This lesson follows a nanobody (VHH) of 124 residues as it is changed step by step against a response regulator of the LytR/AlgR family from Blautia. The target sequence may be one domain of the full protein. Regulators of this family typically bind DNA to control transcription. All structures here are models, and whether a change helps or hurts binding is likewise a computed prediction that no experiment has confirmed.

Target sequence: MDITYVENIGRNVRYNLQSGRKIEAGRRNGTFEEVVAPLADEKEFVQTHKSFFVNLKYIKSIRENHVLLDNGTEIPVAKRRKTELQNKYMAYTFGDEII

Starting nanobody sequence: QVQLVESGGGLVQPGGSLRLSCAASGFTLSDYNVGWFRQDPGKEREFVAALDKYFGSAAYADSVKGRFTISRDNAKNTLYLQMNNPKPEDTAVYYCARLDDDHTRFLDRNLDYWGQGTQVTVSS

A model of the two together, with the target as the first chain:
Amino acid sequence: MDITYVENIGRNVRYNLQSGRKIEAGRRNGTFEEVVAPLADEKEFVQTHKSFFVNLKYIKSIRENHVLLDNGTEIPVAKRRKTELQNKYMAYTFGDEII
Amino acid sequence: QVQLVESGGGLVQPGGSLRLSCAASGFTLSDYNVGWFRQDPGKEREFVAALDKYFGSAAYADSVKGRFTISRDNAKNTLYLQMNNPKPEDTAVYYCARLDDDHTRFLDRNLDYWGQGTQVTVSS
């Protein structure tokens, strides 16, 4: 199972797979951040927005207020999360050699 | 028609400094993740430093942090490596390189384009 991004839709969480499959996790227990926390320790994941948790592996490009995924999906990047996105991208792309 | 041409190598004493240049043609440097690698004879190519295309941020190998600085002059389409306080272990052929694809981690990647290399020798 290879997740491209996770989105929060109301109180439901959807896992979007690389294959195009979507897994509806049903009504979430707790906050979105708490639900995705097991993935947050993964090097390739970053939360870009209150409702979006993105796998860096599938980012095609990073733009001012969005990331574009390989499948053409645009995922918003909240202003307050831009520094975290930068840090995670640098760590993912260049490994442990980040300044 | 993509071309990378390294220059500025030579003999340098420990504690001195040297600046390497990489003139790029056929593409715009700022559109790609670009960087420097080095290689000793008989060894695998080693990552030295890179500039990220989205944030303009630099990454460095631990062995050169605090001593080397990567930078870019967009008007000249030229990448630089400022080598301060070089050590004998920095002796190598230095290569400028470009990544073609954003999906691949810089360190895990097939590098698309390389220059011919420039020799840096740090004497005792």

Both chains are numbered sequentially from their first residue, so nanobody positions do not follow an antibody numbering scheme.

The site on the target combines a helical stretch (Q86, Y89, M90, Y92, T93, F94), a strand (K60, S61, I62) and nearby loops (K57 to I59, D70, and G95 to I99). It offers aromatic and greasy surface, exposed backbone, and a few charges. In the starting model, CDR2 covers much of the helix: Y54 and F55 sit over I62 and Y89, S57 hydrogen-bonds to Q86, and A50, D52 and A59 pack against F94. N33 in CDR1 hydrogen-bonds to Y89. In CDR3, H103 meets D70, while R105 and F106 line up along Y92, T93 and F94.

Each design below changes the parent sequence, meaning the best one so far.

## Design 1: F106N

The mutation is in CDR3. F106 packs its ring on the target's F94, and its backbone hydrogen-bonds with the backbone of T93. Asparagine is smaller and polar. This design is predicted to bind worse, and the parent sequence stays as it was. N106 keeps only a marginal contact with T93, though F55 gains packing on L85. The likely reason is that a small polar side chain cannot replace the aromatic packing on F94.

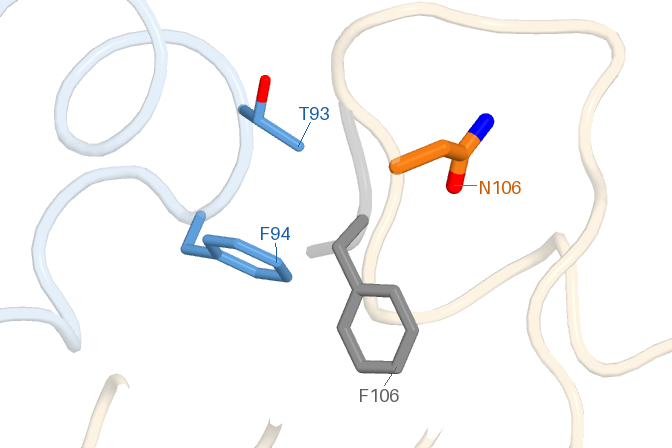
F106N in close-up, with the old side chain in gray, the new one in orange, and the target's T93 and F94 in blue. Only one of the repeated predictions is pictured each time, with dashes for its possible hydrogen bonds; the description keeps to bonds found in a majority of the models.

## Design 2: N33F, L107I

N33, in CDR1, hydrogen-bonds to Y89 and packs on F94. L107, in CDR3, has no lasting contact with the target. By the model, the double mutant is much less likely to bind, so the parent sequence is kept. No trustworthy placement emerges, so new contacts cannot be read. Phenylalanine's side chain cannot hydrogen-bond to Y89, which may matter here, but the two mutations are not separated.

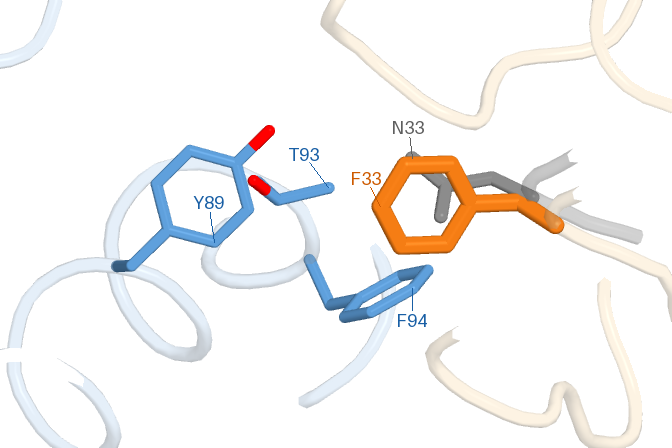
N33F in close-up, with the target's Y89, T93 and F94.

## Design 3: Y54R, F55L

These neighbors are in CDR2. Y54 packs on S61, I62 and Y89, and its side chain hydrogen-bonds to the backbone of K60. F55 packs on I62, Q86 and Y89. Predicted affinity is far lower with both changed, and the parent sequence stands. The model no longer gives a reliable arrangement. One plausible factor is that the pair loses both aromatic rings, and R54 also brings a positive charge close to K60.

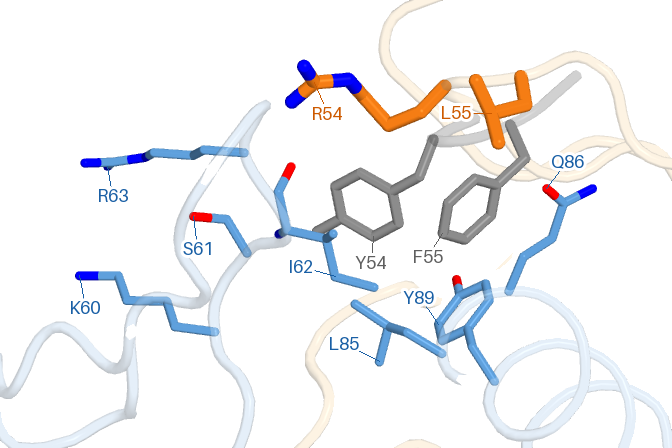
Y54R and F55L laid onto the earlier design's pose, near the target's K60, S61, I62, R63, L85, Q86 and Y89.

## Design 4: F55W

Here F55 changes alone, from one aromatic residue to a larger one. The old ring packs on I62, Q86 and Y89. The modelled interaction gets stronger, and F55W joins the parent sequence. W55 packs on the same three residues, while D52 loses its packing on Y89 and K65 its hydrogen bond to the backbone of I98. The contact list alone therefore does not explain the gain; tryptophan's larger aromatic surface may.

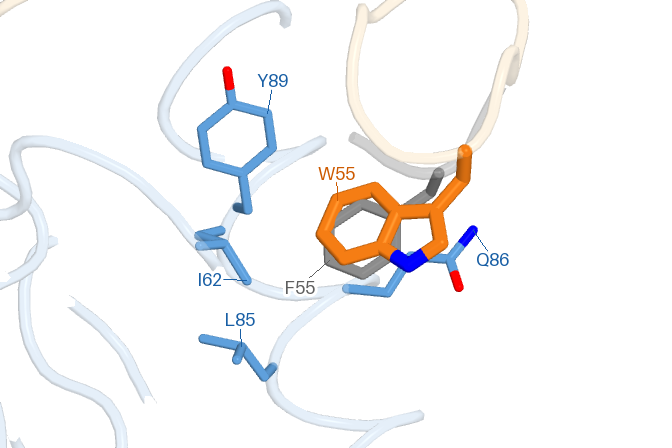
F55W in close-up, with the target's I62, L85, Q86 and Y89.

## Design 5: Y54D, F106N

In the current parent, Y54 still packs on S61, I62 and Y89, but its side chain now hydrogen-bonds to the backbone of I62. F106 packs on T93 and F94 and keeps its backbone pairing with T93. Changing both is expected to reduce affinity sharply, and neither mutation is carried forward. The predicted complex is too uncertain to interpret. F106N alone was already unfavorable; aspartate at 54 probably adds to the harm by replacing a ring with a small charged group.

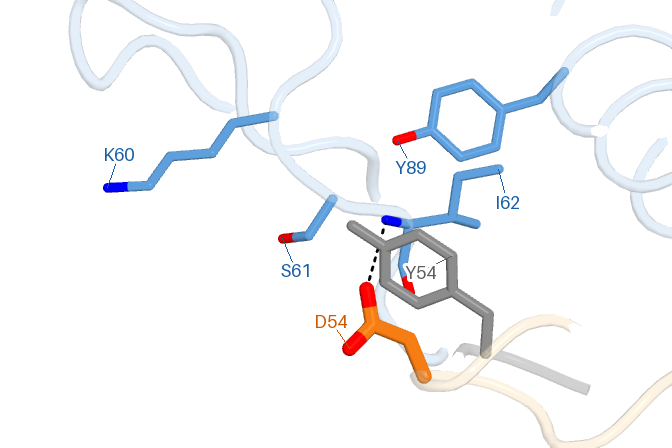
Y54D in close-up, with the target's K60, S61, I62 and Y89.

## Design 6: F106Y

This mutation keeps the ring at 106 and adds a hydroxyl. The phenylalanine packs on T93 and F94, with its backbone hydrogen-bonded to that of T93. Despite the modest change, the design is predicted to bind far worse, and F106 stays. The modelled nanobody shifts on the target, Y106 has no lasting contact there, and D52 loses its packing on F94. Perhaps the added polar group is poorly tolerated where the plain ring sat.

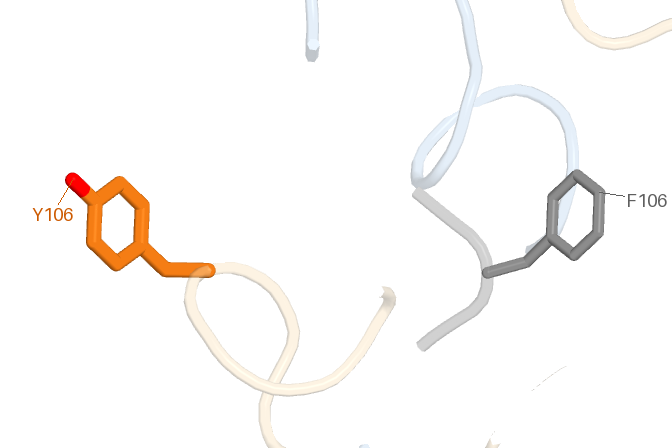
F106Y in close-up, with the old binder laid onto the new pose; no target residue is close enough to be drawn.

## Design 7: W55F, S57P

W55 packs on I62, Q86 and Y89. Two positions along CDR2, S57 hydrogen-bonds to Q86 and packs on M90. With both mutations, the modelled interaction becomes much weaker, and the parent sequence is unchanged. No dependable binding arrangement is found. W55F reverses a favorable change, and proline is rigid and lacks serine's hydroxyl, so either could contribute.

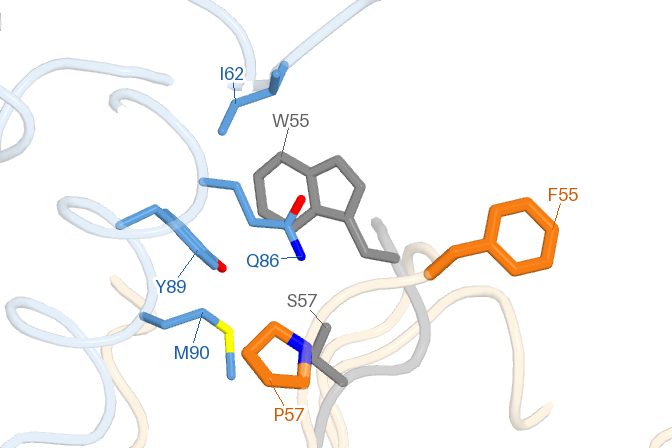
W55F and S57P laid onto the earlier design's pose, near the target's I62, Q86, Y89 and M90.

## Design 8: S57I, L107R

S57 has the same contacts as before, with Q86 and M90. L107 only grazes T93. One mutation swaps a polar side chain for a greasy one; the other does the reverse and adds charge. Together they are expected to enhance affinity, and both enter the parent sequence. I57 packs on Q86 and M90, giving up the hydrogen bond. R107 forms a salt bridge with E97 and hydrogen-bonds to the backbone of G95, while H103 loses its contacts with D70. Opposite charges probably help at 107, but the share owed to each mutation is unknown.

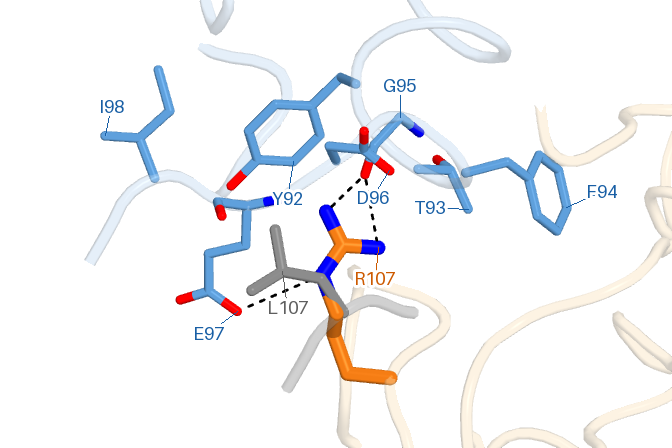
L107R in close-up, with the target's Y92, T93, F94, G95, D96, E97 and I98.

## Design 9: W55F, T104P

W55 keeps its packing on I62, Q86 and Y89, and T104 in CDR3 packs on K57. The double mutant is, by the model, much less likely to bind, and it is set aside. Its placement on the target is unresolved. The smaller ring at 55 is again a plausible cost, but proline at 104 could also disturb the loop.

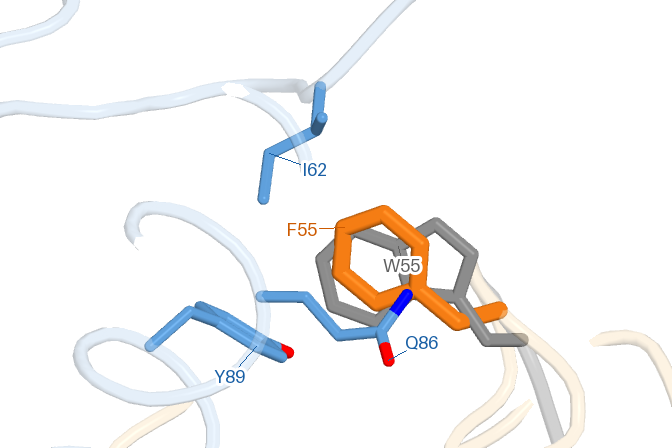
W55F in close-up, with the target's I62, Q86 and Y89.

## Design 10: Y54F, A58S

Y54 packs on S61, I62 and Y89, and its side chain hydrogen-bonds to the backbone of I62. A58 just reaches M90. Predicted affinity drops steeply, and the parent sequence remains. F54 keeps all the packing but not the hydrogen bond, and S58 touches M90 as lightly as alanine did. The missing hydroxyl at 54 is the likeliest cause, though A58S came with it.

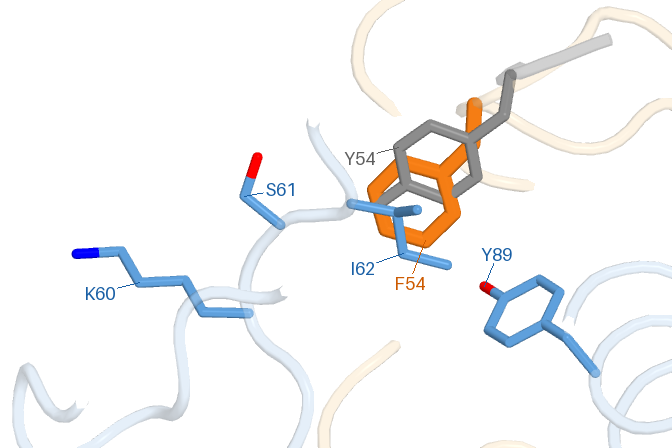
Y54F in close-up, with the target's K60, S61, I62 and Y89.

## Design 11: Y54D, I57S

Y54 has the contacts just described, and I57 packs on Q86 and M90. The mutations place a negative charge at 54 and restore serine at 57. This design is predicted to bind far worse, so both positions keep their parent residues. The model cannot settle how the partners would meet. Losing the tyrosine ring and the greasy isoleucine together probably removes much of CDR2's packing.

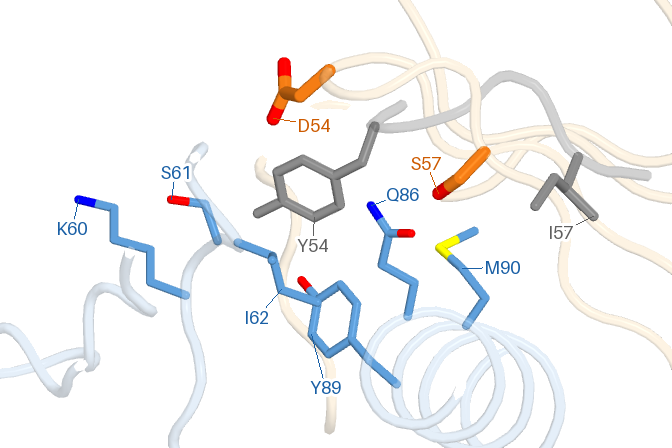
Y54D and I57S in close-up, with the target's K60, S61, I62, Q86, Y89 and M90.

## Design 12: A50Y, W55Q

A50 is a small CDR2 residue packed on F94, while W55 covers I62, Q86 and Y89. One mutation adds bulk and the other removes an aromatic ring. The pair is expected to reduce affinity severely, and the parent sequence holds. No credible set of new contacts is available. Tyrosine may be too large for the space alanine fills, and glutamine cannot supply aromatic packing.

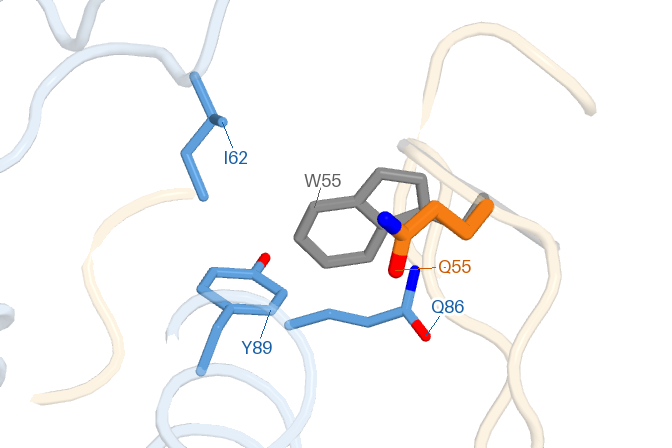
W55Q laid onto the earlier design's pose, near the target's I62, Q86 and Y89.

## Design 13: R105H, F106I

The side chain of R105 hydrogen-bonds to the backbone of Y92 and packs on Y92 and E97. F106 packs on T93 and F94, with its backbone paired to T93. Changing both makes the modelled interaction much weaker, and neither is kept. The nanobody shifts, H105 packs on F94 instead, and I106 retains the backbone hydrogen bond and the packing on F94. Histidine is shorter than arginine, which may explain the lost reach to Y92.

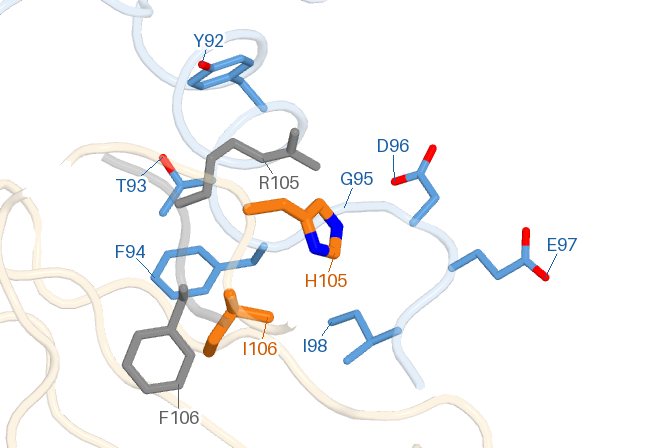
R105H and F106I in close-up, with the target's Y92, T93, F94, G95, D96, E97 and I98.

## Design 14: T104L

T104 packs on K57, and here it changes alone, to a larger greasy residue. The result is predicted to bind worse, and threonine stays. L104 finds no lasting contact on the target, and R105 loses its hydrogen bond to the backbone of Y92. A greasy side chain probably gains little beside a charged lysine.

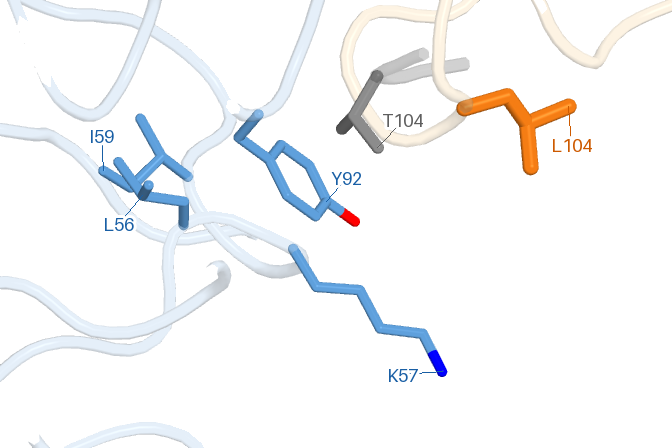
T104L in close-up, with the target's L56, K57, I59 and Y92.

## Design 15: A50P, R105W

A50 packs on F94; R105 hydrogen-bonds to the backbone of Y92 and packs on Y92 and E97. By the model, the double mutant is far less likely to bind, so the parent sequence is retained. P50 packs on F94 and I98, and F47 gains contacts with the same two residues. Against that, W105 hardly meets Y92, A59 leaves F94, and F106 loses its backbone hydrogen bond with T93. Tryptophan lacks arginine's charge and flexibility, a likely part of the loss.

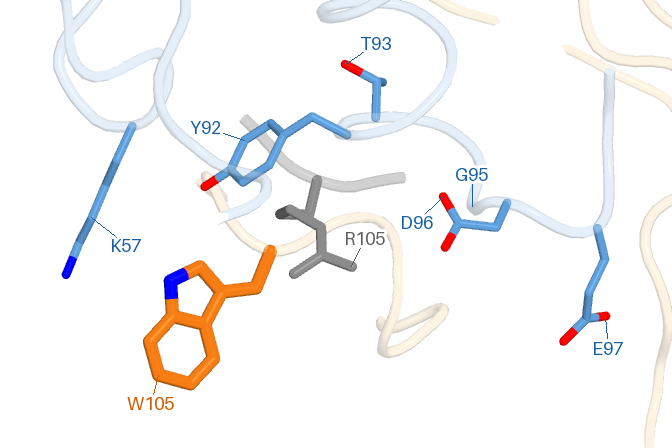
R105W in close-up, with the target's K57, Y92, T93, G95, D96, E97.

## Design 16: T104K, R107L

T104 packs on K57. R107 forms a salt bridge with E97 and hydrogen-bonds to the backbone of G95. The mutations add a positive charge at 104 and remove one at 107. Predicted affinity is higher, and both changes join the parent sequence. K104 forms a salt bridge with D70 and hydrogen-bonds to the backbone of K57 and I59. L107 has no lasting contact, while R105 gains packing on I98. The new charge pairing with D70 plausibly outweighs the one lost at E97.

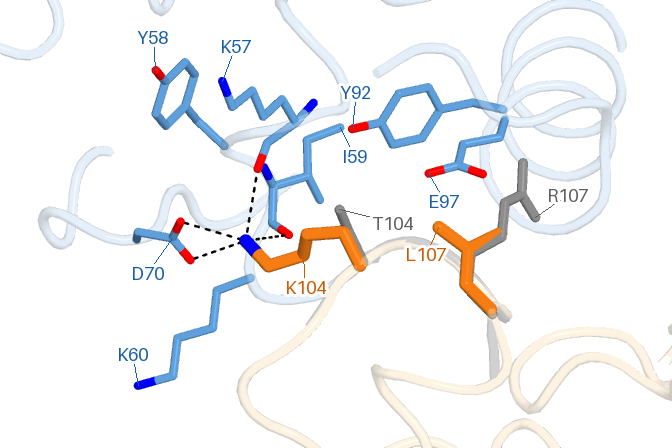
T104K and R107L in close-up, with the target's K57, Y58, I59, K60, D70, Y92 and E97.

## Design 17: Y54R, R105G

Y54 packs on S61, I62 and Y89, and its side chain hydrogen-bonds to the backbone of I62. R105 now hydrogen-bonds to the backbone of both Y92 and G95 and packs on Y92 and I98. Replacing both is predicted to weaken binding greatly, and the parent sequence is unchanged. The model offers no firm view of the altered interface. Glycine has no side chain to make R105's contacts, and arginine at 54 gives up the tyrosine ring.

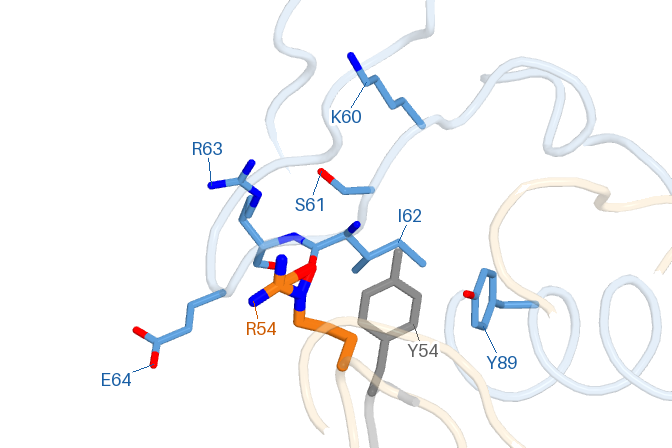
Y54R in close-up, with the target's K60, S61, I62, R63, E64 and Y89.

## The best design

The best sequence is the one from Design 16, which is predicted to bind far better than the start. It differs by F55W, S57I and T104K; position 107 is leucine again.

Final nanobody sequence: QVQLVESGGGLVQPGGSLRLSCAASGFTLSDYNVGWFRQDPGKEREFVAALDKYWGIAAYADSVKGRFTISRDNAKNTLYLQMNNPKPEDTAVYYCARLDDDHKRFLDRNLDYWGQGTQVTVSS

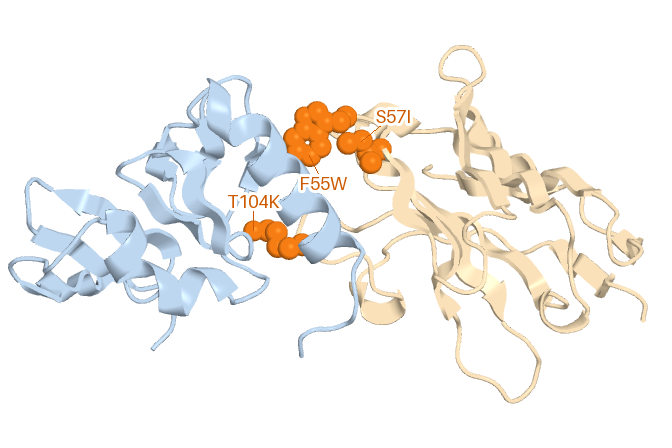
The whole final complex, with the target in pale blue, the binder in pale orange, and side chains that differ from the start as orange spheres.

## What this target wants from a binder

The predictions favor a broad aromatic surface from CDR2 over I62, Q86 and Y89. Tryptophan at 55 is the best-supported choice, since F55W was tested alone; leucine, glutamine and a return to phenylalanine all appeared in much weaker designs, though always with a second mutation. Next to it, tyrosine at 54 seems to need both its ring and its hydroxyl. Arginine, aspartate and phenylalanine there all coincided with large losses, but never alone. At 57, isoleucine over Q86 and M90 is favored, with the caution that it arrived alongside L107R.

In CDR3, F106 is the most sensitive position tested by itself: asparagine is worse and even tyrosine far worse, so a plain phenyl ring beside T93 and F94 is the safest choice. R105 suits the exposed backbone of Y92 and G95, and histidine, tryptophan and glycine all came with heavy losses in paired designs. At 104, a positive charge that can reach D70 looks useful, whereas leucine is unfavorable. Position 107 is more forgiving, as both arginine and leucine occur in improved designs.

Small A50 and polar N33 are best left alone, although the evidence for each comes only from double mutants. Above all, the predictions advise against trading the aromatic residues at 54, 55 and 106 for small, polar or charged ones, and against assuming that a similar side chain will do the same job.